The starting design is a 117-residue nanobody directed at a response regulatory domain-containing protein from Marinovum, of which the target sequence may be a single domain.

Target sequence: MKDSVEPSGLAHQDAAPVILVLERDPLIAEDIIGSLGAVCDCRVVHASQLEEFLAKLVEEAHVLAAFLEMRLSKVVESGLDQTLAQKGAGIVLTVGEDDQKQAQEKGWGMLVRPFSDQMIGEALRSVVRPEAGQVSIP

Starting nanobody: DVQLVESGGGVVQPGGSLRLSCVASGYTSSLFDMGWYRQAPGKEREKVAHIFLKIFAFYADSAKGRFTISRDESKNTVYLQMNSLRPEDTAAYYCRATDARTKESYWGQGTLVTVSS

Residues are numbered sequentially along each chain, not by an antibody scheme. The nanobody sits against a mostly helical surface. Its Phe32 in CDR1 and Phe52, Phe56 and Phe58 in CDR2 surround the target's Leu54, while CDR2 residues Leu53, Lys54 and Ile55 lie along the target's Ser78. The binder's Lys47 and His50 make polar contacts with target Glu51, and its Lys103 in CDR3 reaches target Glu59.

All structures and binding effects here are computed, and only experiments could confirm them. Each trial makes one mutation in the reference, the best design up to that point.

## Trial 1: L53M

What happens when methionine replaces the binder's Leu53? Predicted affinity falls sharply. Leucine rests against the target's Ser78 and Leu80, whereas the variant cannot be placed on the target with confidence. Methionine is also hydrophobic, so this spot may need leucine's compact, branched shape as well as its nonpolar character.

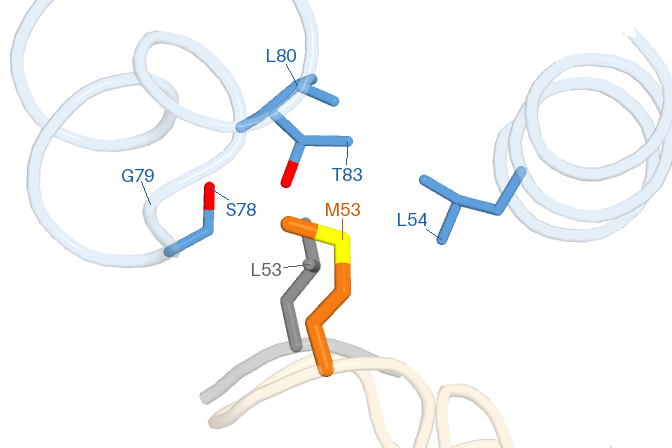
L53M is shown by target Leu54, Ser78, Leu80 and Thr83, with the old side chain gray, the new one orange and the target's residues blue. Throughout, dashed lines are the polar contacts of just the one model drawn; some don't hold up in repeat predictions, and the text doesn't count them.

## Trial 2: L53Q

How does glutamine fare at the same position? It is predicted to destabilize the complex severely, and again no reliable binding arrangement emerges. Glutamine is flexible and unbranched near its base, like methionine, and its polar amide is probably a poor partner for the target's Leu80.

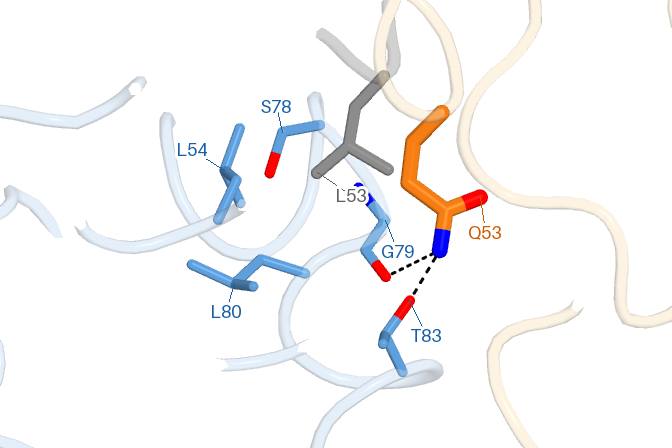
L53Q is shown with target Ser78, Gly79, Leu80 and Thr83.

## Trial 3: T98V

What follows from exchanging Thr98 in the binder's CDR3 for valine? The mutation is predicted to improve binding, and it enters the reference. Threonine only grazes the target's Val58, and valine makes no consistent contact with the target. Elsewhere, binder Leu53 loses its contact with target Ser78. The contacts do not explain the gain, though swapping a hydroxyl for a methyl group may suit the nonpolar surroundings or the loop's shape.

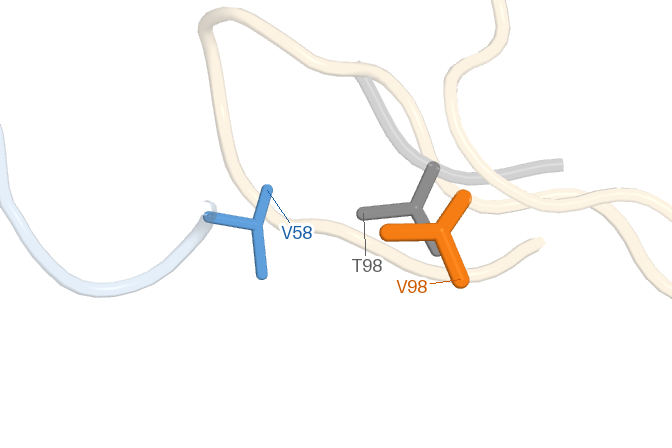
T98V is shown beside target Val58.

## Trial 4: L53R

What does arginine do in place of the binder's Leu53? It brings a large predicted loss. Arginine forms hydrogen bonds with the target's Gln82 and Thr83, but leucine's contact with target Leu80 disappears, as does that between binder Phe32 and target Leu54. The new polar bonds apparently cannot make up for the lost hydrophobic fit.

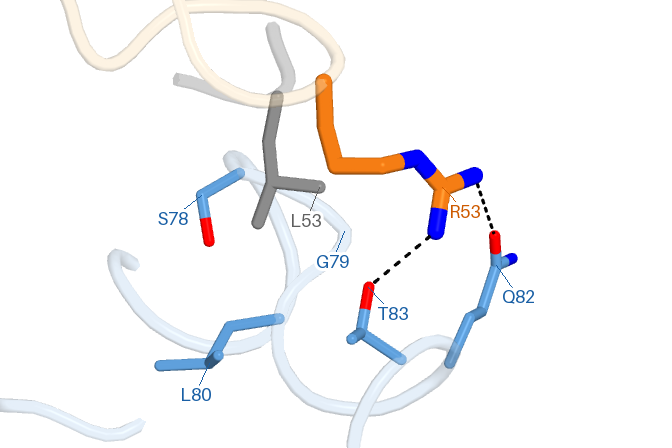
L53R is shown with target Leu80, Gln82 and Thr83.

## Trial 5: K103D

How does the design respond when the binder's Lys103 becomes aspartate? Predicted affinity falls. Lysine lies against the target's Glu59 and hydrogen-bonds to its backbone, while aspartate gives up both interactions and touches target Val58 instead. A negative charge is plausibly unwelcome so near the target's Glu59 and Glu60.

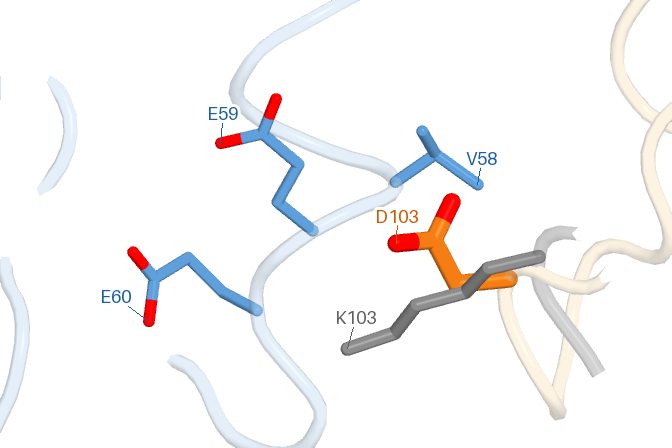
K103D is shown with target Val58, Glu59 and Glu60.

## Trial 6: K103A

And if the binder's Lys103 becomes alanine? The result is a large predicted gain, and K103A joins T98V in the reference. Lysine's hydrogen bond to the backbone of target Glu59 is gone, but alanine nestles against both Val58 and Glu59 of the target. Binder Lys54 also regains the backbone hydrogen bond to target Ser78 seen in the starting design. A small, neutral side chain may let CDR3 settle closer, without lysine's bulk or aspartate's charge.

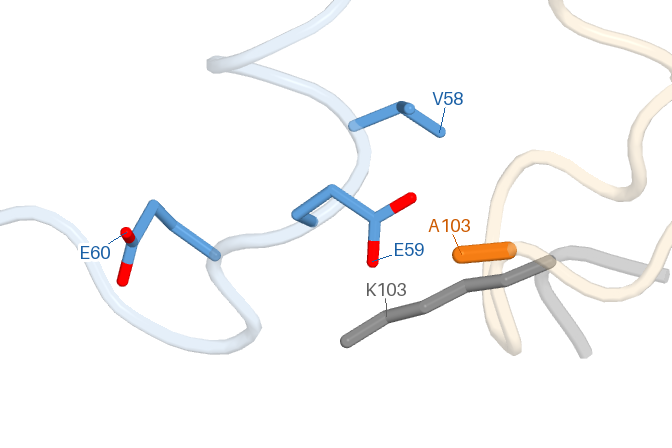
K103A is shown with target Val58, Glu59 and Glu60.

## Trial 7: F56V

What is the effect of valine in place of the binder's Phe56? It is predicted to impair binding severely. The phenyl ring spans the target's Leu50, Leu54, Met70, Lys74 and Ser78, and with valine the docking becomes uncertain. Valine is hydrophobic but probably too short to fill the space among these residues.

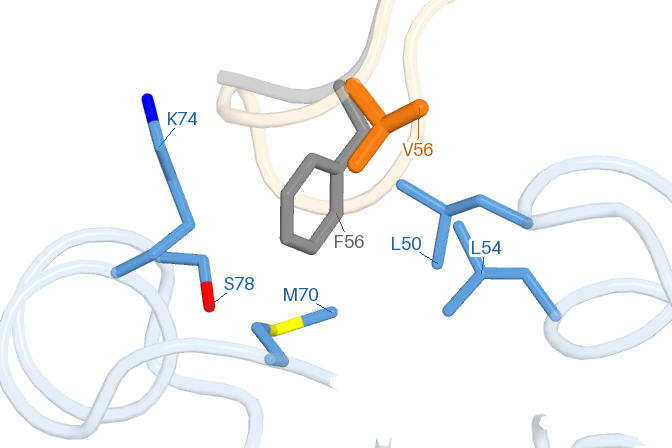
F56V, laid onto the earlier design's pose, is shown with target Leu50, Leu54, Met70, Lys74 and Ser78.

## Trial 8: F32L

How does leucine compare with phenylalanine at binder position 32? Predicted affinity drops steeply. The ring covers the target's Leu54, Leu57, Val58 and Thr83, of which leucine keeps only Val58 and Thr83. Binder Phe52 picks up target Val58, but binder Ala103 loses it, and the backbone bond from binder Lys54 to target Ser78 breaks. The smaller side chain seems to underfill the patch and unsettle the other loops.

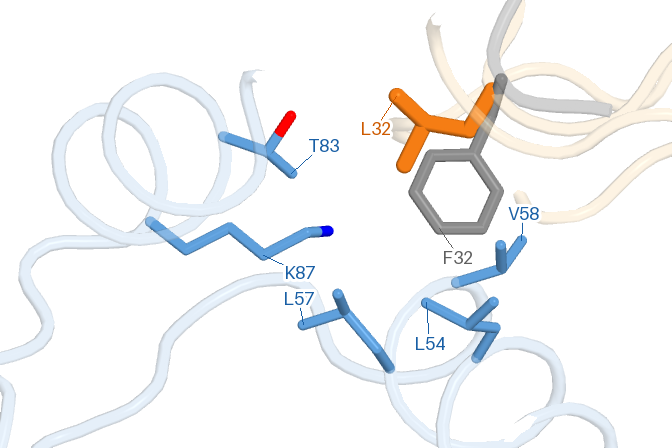
F32L is shown with target Leu54, Leu57, Val58 and Thr83.

## Trial 9: F52W

What happens when the binder's Phe52 grows into tryptophan? The mutation is predicted to destabilize the complex greatly. Tryptophan keeps phenylalanine's contacts with the target's Leu54 and Ala55 and adds Val58, so the contacts alone do not account for the loss. The larger ring may strain a space that phenylalanine already fits closely.

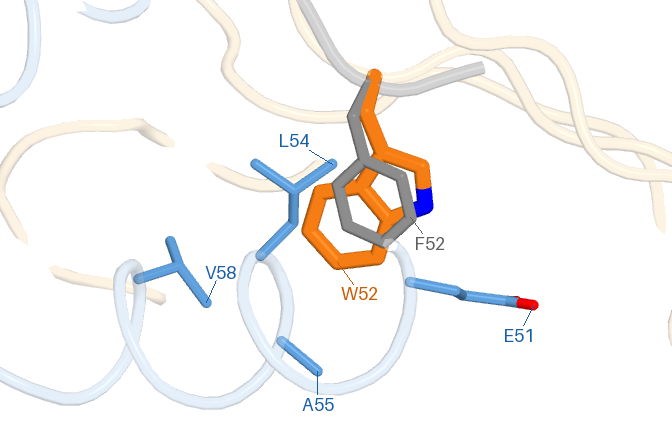
F52W is shown with target Glu51, Leu54, Ala55 and Val58.

## Trial 10: H50N

What comes of changing the binder's His50 to asparagine? This is a predicted loss. Histidine lies against the target's Glu51 and hydrogen-bonds to it, whereas asparagine only brushes it. Asparagine can donate hydrogen bonds too, but it likely lacks the reach to make this one.

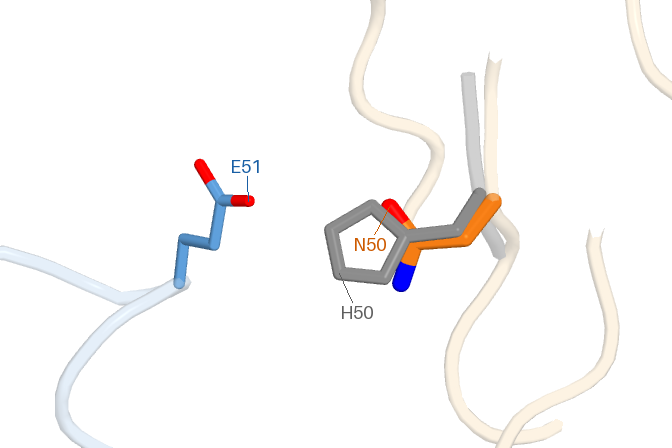
H50N is shown beside target Glu51.

## Trial 11: F32N

How does asparagine fare in place of the binder's Phe32? It is predicted to impair binding heavily. The ring's contacts with the target's Leu54, Leu57, Val58 and Thr83 give way to a complex with no dependable orientation. Together with F32L, this suggests that the patch needs a broad nonpolar surface, which a small amide cannot offer.

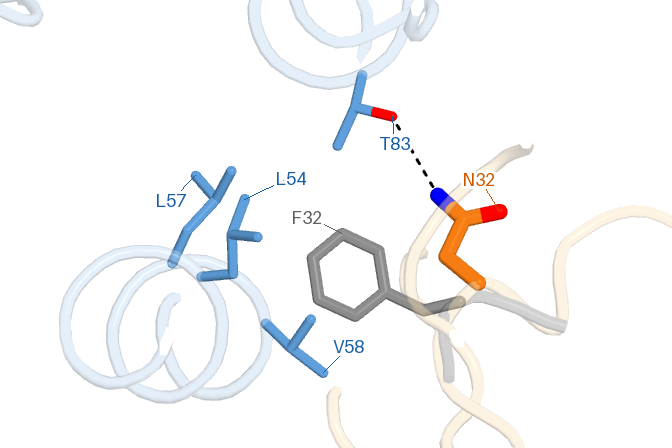
F32N is shown with target Leu54, Leu57, Val58 and Thr83.

## Trial 12: L53D

What does aspartate do at binder position 53? Predicted affinity falls a long way. Leucine touches the target's Leu80 in the reference, while the variant has no trustworthy placement. Burying a carboxylate there would probably be costly. With methionine, glutamine and arginine also disfavored, the position appears to select for both shape and hydrophobicity.

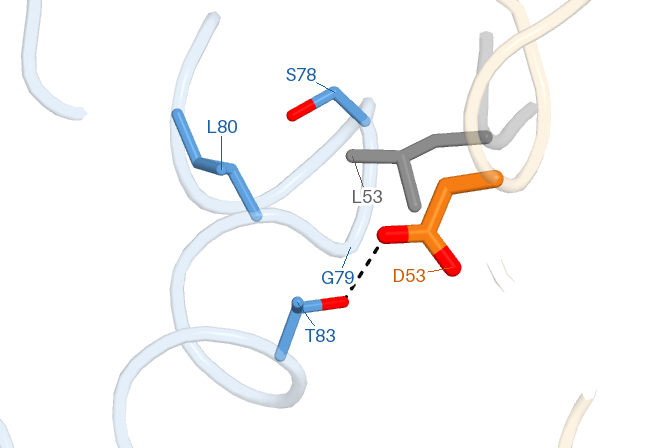
L53D is shown with target Ser78, Gly79, Leu80 and Thr83.

## Trial 13: K54Q

What follows when glutamine replaces the binder's Lys54? The change is predicted to destabilize the complex. Lysine sits against the target's Ser78, and their backbones share a hydrogen bond, but glutamine holds no lasting contact with the target. Glutamine has the same backbone groups, so the effect is presumably indirect. Lysine may help position the loop, perhaps through attraction to the nearby target Glu77.

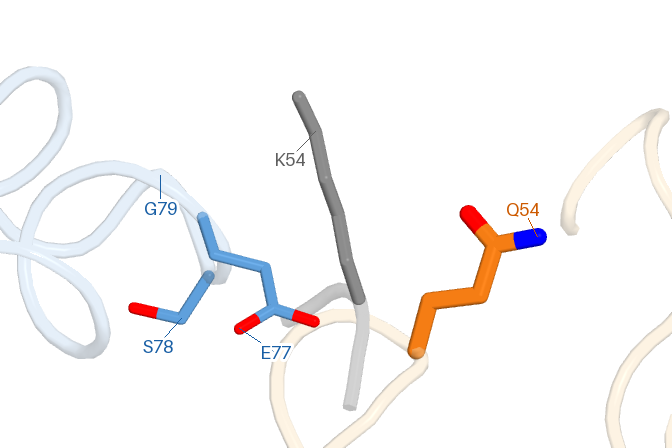
K54Q is shown with target Glu77, Ser78 and Gly79.

## Trial 14: F52Y

What does an added hydroxyl do when the binder's Phe52 becomes tyrosine? It is predicted to impair binding. The ring keeps target Leu54 but trades target Ala55 for Glu51, and binder His50 loses both its hydrogen bond and its packing with that glutamate. As with tryptophan, there seems to be little room for extra atoms, and here a neighbor's interaction is disrupted.

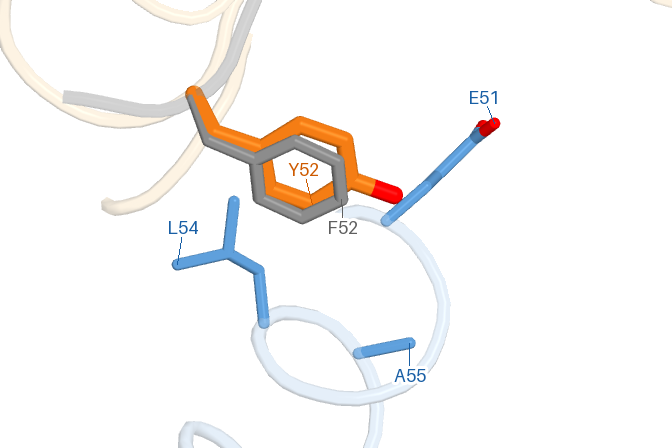
F52Y is shown with target Glu51, Leu54 and Ala55.

## Trial 15: I55Y

How does the design respond to tyrosine in place of the binder's Ile55? The outcome is a large predicted loss. Tyrosine keeps isoleucine's contacts with the target's Glu77 and Ser78 and also reaches Lys74. However, binder Lys54 comes away from target Ser78, and their backbone hydrogen bond is lost. The bulky ring probably displaces this part of CDR2.

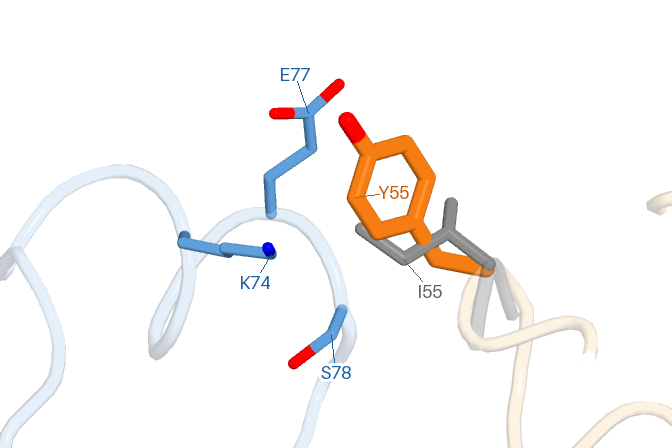
I55Y is shown with target Lys74, Glu77 and Ser78.

## Trial 16: I55N

And what if the binder's Ile55 becomes asparagine? Predicted affinity is essentially unchanged, and the reference keeps isoleucine. Asparagine still touches target Ser78 but not Glu77, and binder Phe52 loses contact with target Ala55. Unlike tyrosine, it spares the neighboring backbone bond, which suggests that size matters more than hydrophobicity here.

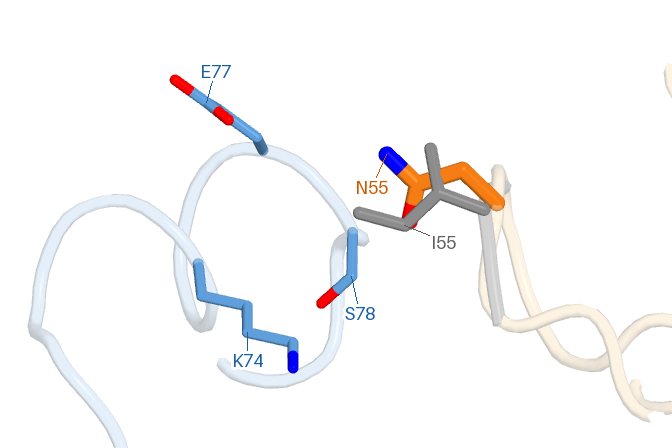
I55N is shown with target Lys74, Glu77 and Ser78.

## The final design

The best design carries T98V and K103A, both in CDR3, and is predicted to bind far more strongly than the starting nanobody. Its interface is modelled with confidence, and in this model both Val98 and Ala103 of the binder rest against the target's Val58.

Final nanobody: DVQLVESGGGVVQPGGSLRLSCVASGYTSSLFDMGWYRQAPGKEREKVAHIFLKIFAFYADSAKGRFTISRDESKNTVYLQMNSLRPEDTAAYYCRAVDARTAESYWGQGTLVTVSS

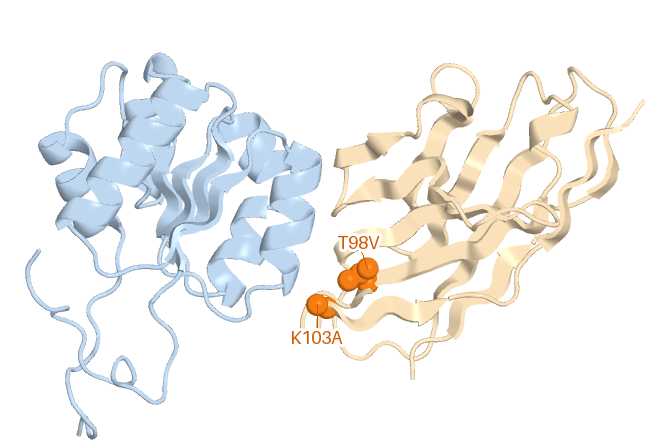
The whole final complex is shown with the target pale blue, the binder pale orange and the side chains that differ from the start as orange spheres.

## What this target wants from a binder

The predictions favor a closely fitted hydrophobic core around the target's Leu54, with phenylalanine at binder positions 32, 52 and 56 and leucine at 53 against target Leu80. Smaller side chains are disfavored at 32 and 56, larger rings at 52, and flexible, polar or charged replacements at 53. Binder Phe58 also belongs to this core but is untested.

Around the core, the predictions favor binder His50 bonded to target Glu51, alongside the untested salt bridge from binder Lys47. They also favor binder Lys54 with its backbone bonded to target Ser78, and a modest side chain such as isoleucine or asparagine at binder position 55. In CDR3, near target Val58 and Glu59, they favor small nonpolar residues: valine at 98 and alanine at 103. They argue against an acidic residue at 103, and against extra bulk or new polar bonds that come at the expense of the existing fit.